A tyrosine on a helix, flanked by methionine, isoleucine and leucine side chains, lay at the heart of the site where a nanobody was modelled against its target, an XRE-family helix-turn-helix transcriptional regulator from an unclassified Thermoactinomyces. All structures and outcomes here were computed, and none was measured at the bench.

Target sequence: MEIFSERLRKLRELRGWTQKEVAEALHVDRKTVTGYESSGRTPRERDILVNLVKLFNTTSDYLFGITDDPSPRREQTMEEKLENDPYLQGILKQIESNRRFTEDKKKELRKQMIELYIQGLSDVD

Starting nanobody: QVQLVESGGGSVQAGGSLRLSCAASGVIDGIMLMGWFRQAPGKQREFVAAIDTGDGTPYYADSVKGRFTITRDNAKNTMYLQMDSLKPEDTAVYYCNALKLLDGTRLAFYWGQGTQVTVSS

A model of the two together, with the target as the first chain:
């Protein structure tokens, strides 16, 4: 399996996103994202690669196996780290979907979001 | 855009009380959480209290539980922090924050300018 395909799939799965959702965010066909993850295809257009890097808050060096560190090169503010936190992004996606969740599940999701807010905006290590 | 304006800071002796206000204005639809953070000179910013704007559930740092009370007036879009039994270690600039959900899953964070609280021994 190509390193690009493996790392793209990992970044997507950490967030609980589907290939369709990634394709919509990148403004490409779903088959294009499937090709990236299954057949070892890589973006031929610079704009798609740039949008991938932005979408997943990572680097092309990570995606192509030059580094094992998925973190962006630039120091991020606490707000940027929180907005790009894969776990928070997954929670927000579930809240947005709002499909037949029990009241207990809805409360749990909001509690998890609040805990991340508290931790993420404190300057505590 | 959201603007947050804090008020109610000042100087008090230890054991005294203050009430902070944070009024939100602008495009306030989508604010999910509001909170108070504080920063003393030479220290890192720390969480004080937060309130869920949907159901009003409050959250507190351990250091202020039992002494501080956060509330919100939804009609006025104003959050309050009642600070009782103040200690010198509560001395800090207190900042209001709001978390707003934009479209999709994007977030915006808004900070007030801060209000000074000084507690003399």
């Amino acid at each position: 399996m190509e390193i690009f395909s493996e790392r793209l799939r990992k970044l997507r799965e950490l967030r609980g996103w589907t290939q369709k959702e990634v394709a919509e965010a990148l403004h490409v066909d779903r088959k294009t994202v499937t090709g990236y993850e299954s057949s070892g295809r890589t973006p031929r257009e610079r704009d798609i690669l740039v949008n991938l890097v932005k979408l997943f808050n990572t680097t092309s060096d990570y995606l192509f196996g030059i580094t094992d560190d998925p973190s962006p090169r630039r120091e991020q503010t606490m707000e940027e780290k929180l907005e790009n936190d894969p776990y928070l992004q997954g929670i927000l996606k579930q809240i947005e979907s709002n499909r037949r969740f029990t009241e207990d599940k809805k409360k749990e999701l909001r509690k998890q979001m609040i805990e991340l807010y508290i931790q993420g905006l404190s300057d505590v290590d | 855009q959201v603007q947050l304006v804090e008020s109610g800071g000042g100087s008090v002796q230890a054991g005294g009380s203050l009430r902070l206000s944070c009024a939100a204005s602008g495009v306030i639809d989508g604010i999910m959480l509001m909170g108070w953070f504080r920063q003393a000179p030479g220290k890192q910013r720390e969480f004080v209290a937060a309130i869920d704007t949907g159901d009003g559930t409050p959250y507190y740092a351990d250091s202020v539980k039992g002494r501080f009370t956060i509330t919100r007036d939804n009609a006025k879009n104003t959050m309050y922090l009642q600070m009782d039994s103040l200690k010198p270690e509560d001395t800090a600039v207190y900042y209001c924050n709001a978390l707003k959900l934009l479209d999709g899953t994007r977030l915006a964070f808004y900070w007030g300018q801060g209000t000074q609280v000084t507690v003399s021994s």

Numbering runs sequentially along each chain, not by an antibody scheme. The target's tyrosine, Tyr117, was surrounded by binder residues Leu33, Phe37, Asn97 and Leu99. To one side, CDR2 met target Arg110; to the other, CDR3 reached target Glu79, Glu83 and Leu92. The starting nanobody served as the first running best, and every mutation was made in the binder.

In silico, Leu33 to Ile with Leu99 to Gln lowered affinity for the target. Leu33 in CDR1 had rested against target Met113, Ile114 and Tyr117, and Leu99 in CDR3 against Tyr117. The design could not be placed reliably. A polar amide may have been a poor cover for the ring, though the two mutations were not separated.

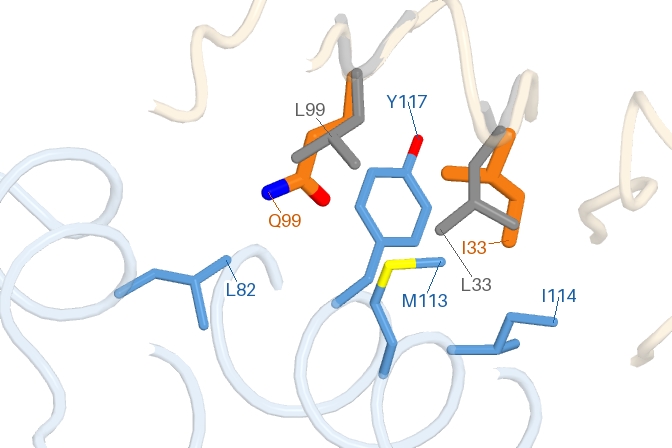
Leu33 to Ile and Leu99 to Gln near target Met113, Ile114 and Tyr117, with old side chains gray, new ones orange and target residues blue. These views use one predicted model apiece and draw its polar contacts as dashes; the text goes by what most predictions agree on, which may be fewer bonds.

The binder with Leu107 to Tyr and Phe109 to Met was a weaker predicted hit than the running best. In CDR3, Leu107 had touched target Glu83 and Leu92, hydrogen bonding to the former through its backbone, while Phe109 had lain against Glu79, Leu82 and Leu121. No dependable structure emerged to show which change mattered.

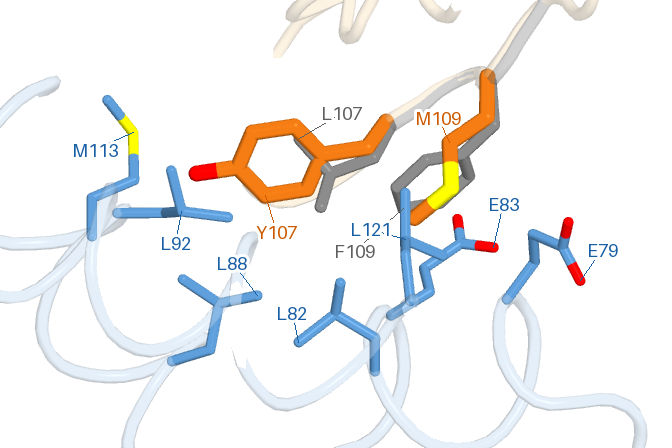
Leu107 to Tyr and Phe109 to Met among target Glu79, Leu82, Glu83, Leu92 and Leu121.

The design carrying Thr105 to Glu and Leu107 to Phe was expected to bind less tightly than the running best. Thr105 had met target Leu92 and Lys93, sharing Leu92 with binder Leu107. Glutamate might in principle have paired with the lysine, but the model was too uncertain to support any new contact.

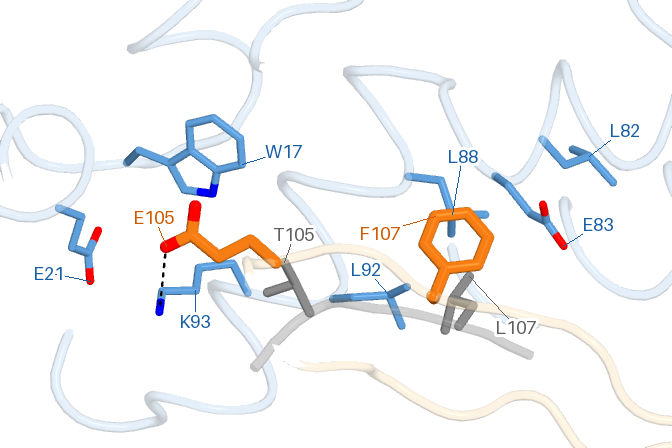
Thr105 to Glu and Leu107 to Phe beside target Glu83, Leu92 and Lys93.

Gly35 to Glu with Phe109 to Trp rendered the modelled binder less sticky toward the target. Gly35 in CDR1 had only grazed target Tyr117, and Phe109 had sat by target Leu82 and Leu121. The binding mode was unresolved; a charge beside the tyrosine or the larger indole ring could each have disturbed the fit.

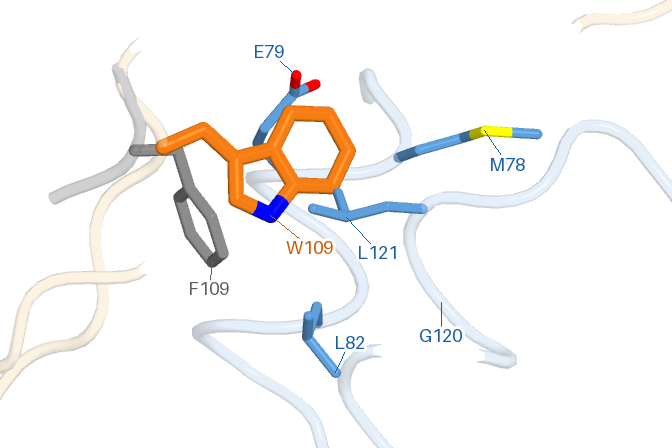
Phe109 to Trp near target Glu79, Leu82 and Leu121.

Asp52 to Tyr with Phe109 to Leu was predicted to be roughly neutral for binding, but the nanobody docked differently. Asp52 in CDR2 had formed a salt bridge with target Arg110, whereas Tyr52 hydrogen bonded to the backbone of target Gly90 and Ile91. Leu109 merely brushed target Tyr87 and Leu116. The tie therefore said little about the original site, and the running best was kept.

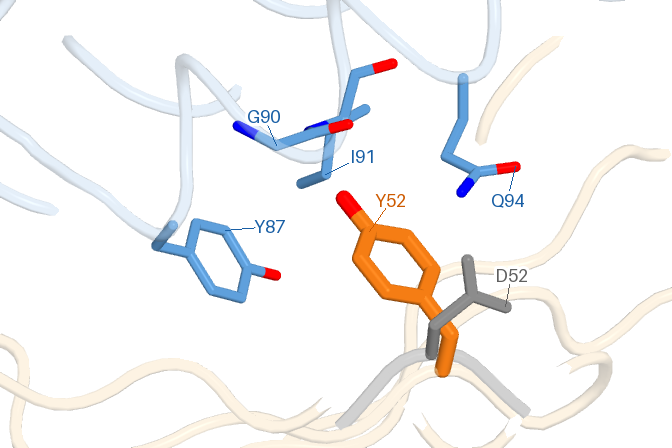
Asp52 to Tyr with target Tyr87, Gly90, Ile91 and Gln94.

The mutant combining Leu99 to Val and Leu107 to Tyr was computed to be affinity-reducing. It shortened a side chain that had covered target Tyr117 and enlarged one that had met target Glu83 and Leu92. No trustworthy geometry showed what replaced those contacts.

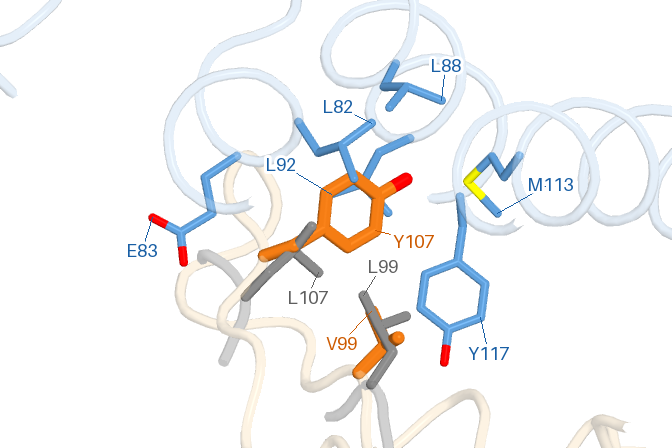
Leu99 to Val and Leu107 to Tyr near target Glu83, Leu92 and Tyr117.

In silico, Asn97 to Leu with Leu99 to Met lowered affinity sharply. Both CDR3 residues had touched target Tyr117, and Asn97 had also hydrogen bonded to it. Leucine is close to asparagine in size but its side chain cannot make that bond, which may help explain why the design found no settled position.

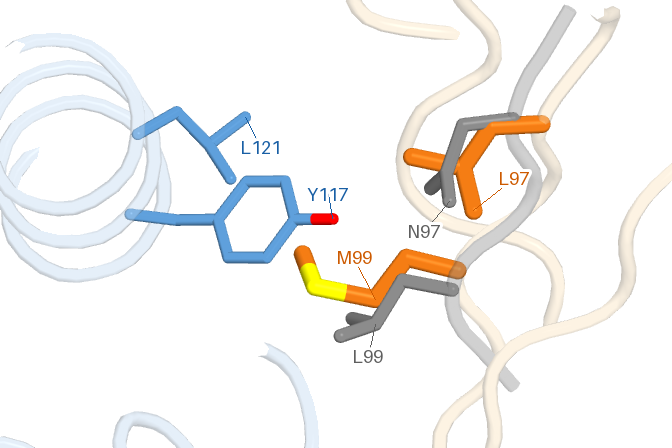
Asn97 to Leu and Leu99 to Met beside target Tyr117 and Leu121.

The binder with Gly35 to Val and Ala50 to Trp was a comparable predicted hit to the running best, which it did not replace. Both small residues had been at the edge of contact with target Tyr117. In a new orientation, Val35 met target Tyr87, while Trp50 lay against Gly90 and Lys93 and hydrogen bonded to the Pro86 backbone. The added bulk perhaps left too little room for Tyr117.

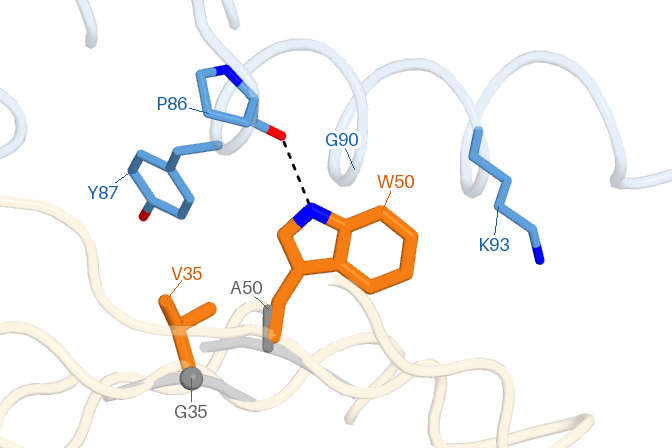
Gly35 to Val and Ala50 to Trp with target Pro86, Tyr87, Gly90 and Lys93.

With Asp52 to Asn and Phe109 to Leu, the complex was expected to hold less tightly than the running best. The amide removed the charge that had paired with target Arg110, and leucine offered less surface to target Leu82 and Leu121. Either loss was a plausible cause, as the new contacts could not be assigned.

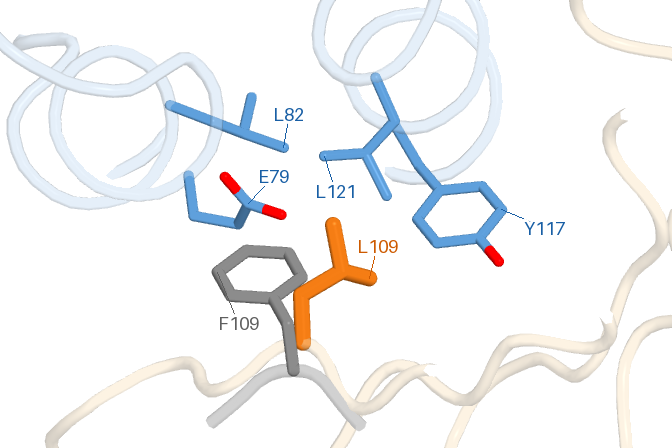
Phe109 to Leu near target Glu79, Leu82, Tyr117 and Leu121.

Leu33 to Arg with Phe109 to Asp made the binder less sticky in the model. The nanobody shifted, so that Arg33 left target Met113, Ile114 and Tyr117 for Tyr87, Gly90 and Ile91, and Asp109 scarcely reached target Leu116. Charges probably suited the largely nonpolar original surfaces poorly.

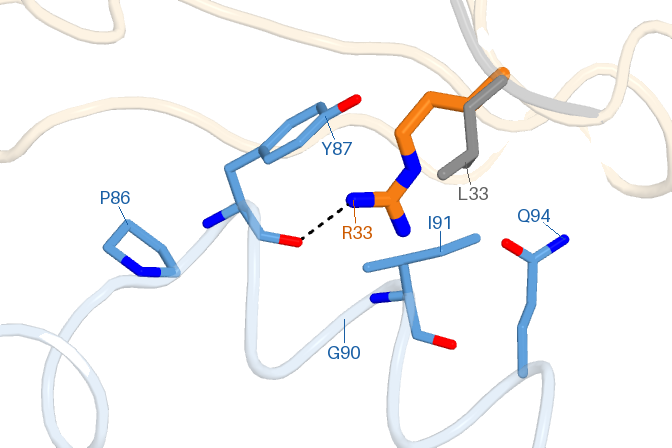
Leu33 to Arg beside target Tyr87, Gly90 and Ile91.

Arg106 to Asn with Leu107 to Phe was predicted to be unfavorable for binding and gave no credible arrangement. Arg106 had made only glancing contact with target Glu83, while Leu107 had engaged both Glu83 and Leu92. Every design with a ring at position 107 had lost ground, suggesting a preference for leucine, although each carried a second mutation.

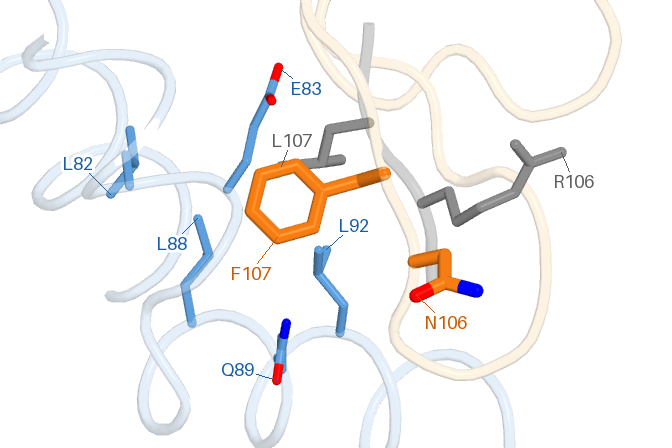
Arg106 to Asn and Leu107 to Phe near target Glu83, Leu88 and Leu92.

The mutant pairing Leu33 to Val with Phe109 to Met was computed to be affinity-enhancing and became the running best. Val33 kept the contacts with target Met113, Ile114 and Tyr117. Met109 kept those with target Glu79, Leu82 and Leu121, and gained a backbone hydrogen bond to Glu83 as binder Leu107 lost its own. Binder Met32 also reached target Leu92. Slimmer nonpolar side chains may have let the surfaces settle together, but Met109 had earlier lost alongside Tyr107, so it was no guarantee of improvement.

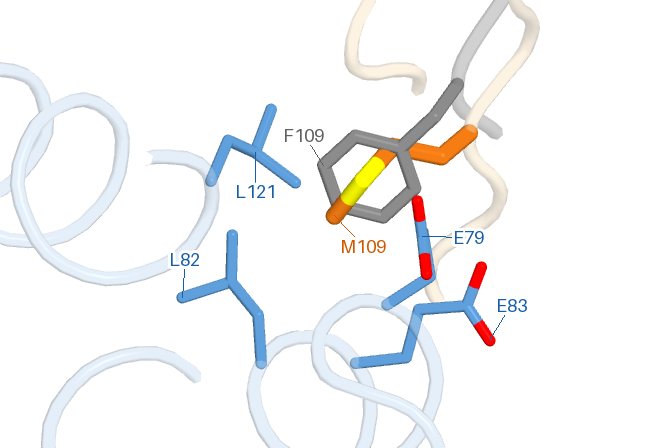
Phe109 to Met among target Glu79, Leu82, Glu83 and Leu121.

On this background, Asp52 to Tyr with Asn97 to Met greatly lowered affinity in silico. The design removed the side chains responsible for the salt bridge to target Arg110 and a hydrogen bond to target Tyr117. Its placement became uncertain, consistent with these polar contacts helping to orient the nanobody.

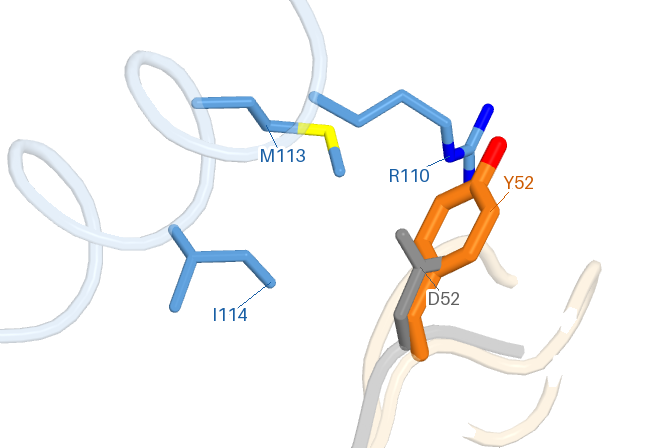
Asp52 to Tyr near target Arg110, Met113 and Ile114.

The binder with Gly35 to Lys and Leu101 to Phe was a far weaker predicted hit than the running best. There, the Gly35 backbone had hydrogen bonded to target Tyr117, and Leu101 in CDR3 had touched target Leu92. A long, charged side chain may have crowded the tyrosine, but no reliable complex was available to confirm this.

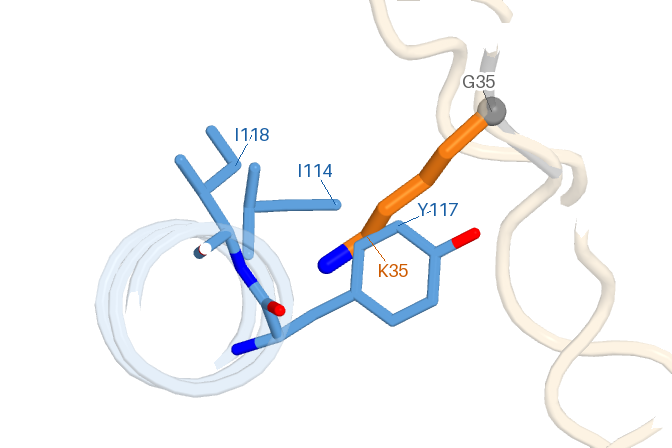
Gly35 to Lys beside target Ile114, Tyr117 and Ile118.

The design with Gly35 to Phe and Asn97 to Phe was expected to bind less tightly than the running best. Phe35 pressed against target Ile114, Tyr117 and Ile118, and Phe97 against Tyr117 and Leu121. However, both positions lost their hydrogen bonds to Tyr117, and binder Val33 and Phe37 lost contact with it. New packing, including that of binder Leu107 and Met109 on the tyrosine, apparently did not compensate.

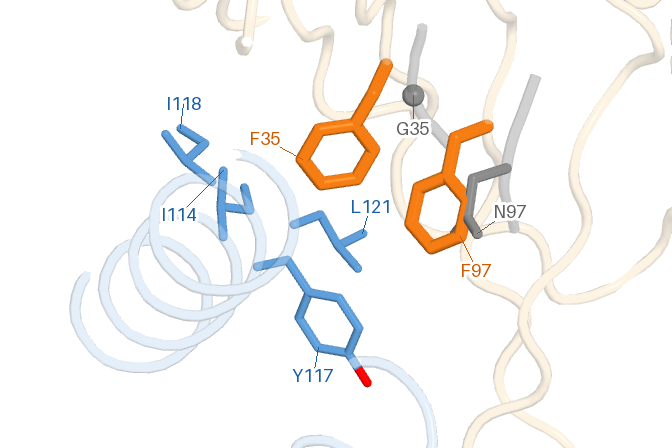
Gly35 to Phe and Asn97 to Phe with target Ile114, Tyr117, Ile118 and Leu121.

Tyr59 to Thr with Thr105 to Ile left the modelled binder about as sticky as before and was not carried forward. Tyr59 in CDR2 had rested on target Ile114, and Thr105 on target Trp17. In a different docking arrangement, Thr59 met target Pro86 and the Ile105 backbone bonded to target Gln112, so the comparison was between different interfaces.

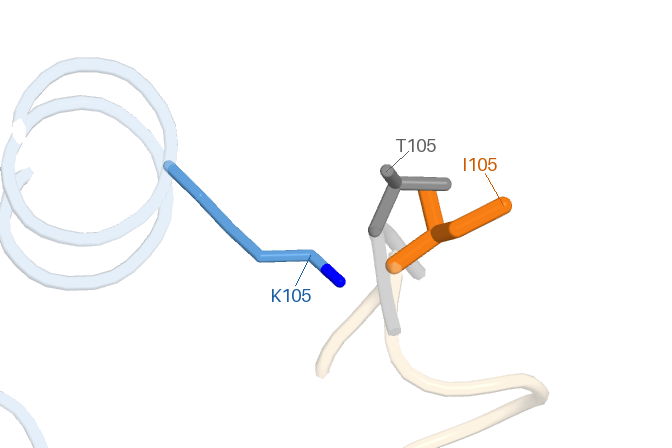
Thr105 to Ile in the binder near target Lys105.

Gly54 to Ser with Gly104 to Ile was predicted to be strongly favorable for binding and became the running best. The glycines had hardly reached target Arg110 and Glu96, respectively. Ser54 in CDR2 now lay against Arg110 and hydrogen bonded to it. Ile104 in CDR3 met target Glu21, Lys93 and Glu96, presumably along their hydrocarbon stems, and its backbone bonded to target Trp17. Both seemed to fill unused space at the rim, and neither could be credited alone.

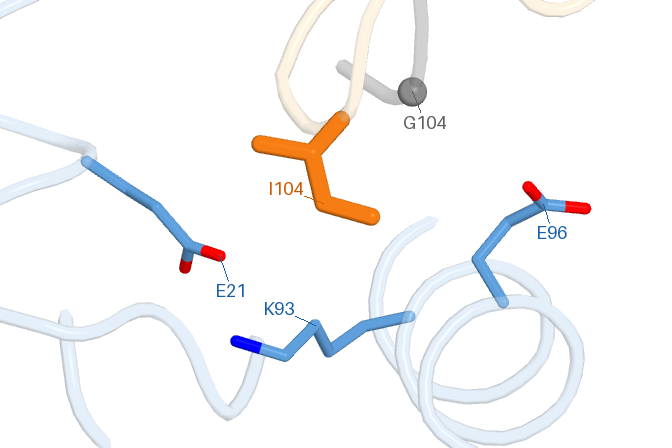
Gly104 to Ile among target Glu21, Lys93 and Glu96.

This design was the best overall, with far better predicted binding than the start and a confidently modelled interface. It carried Leu33 to Val, Gly54 to Ser, Gly104 to Ile and Phe109 to Met.

Final nanobody: QVQLVESGGGSVQAGGSLRLSCAASGVIDGIMVMGWFRQAPGKQREFVAAIDTSDGTPYYADSVKGRFTITRDNAKNTMYLQMDSLKPEDTAVYYCNALKLLDITRLAMYWGQGTQVTVSS

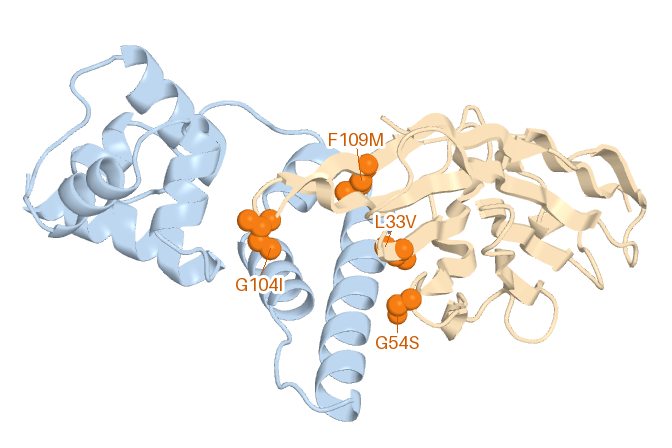
The whole final complex, with the target pale blue, the binder pale orange and the mutated side chains as orange spheres.

The predictions favored a binder that enclosed target Tyr117 with nonpolar Val33, Phe37 and Leu99 while hydrogen bonding to it through Asn97 and the backbone of Gly35. They favored an acid at 52 and a small hydroxyl side chain at 54 for target Arg110, and nonaromatic hydrophobic residues at 101, 104, 107 and 109 along the target surface from Glu79 to Glu96. With the caution that mutations always came in pairs, they argued against charges at 33, 35 or 109, rings at 107, and hydrophobic replacements for Asn97. The largest predicted gain came from preserving the center and adding contacts at its edges.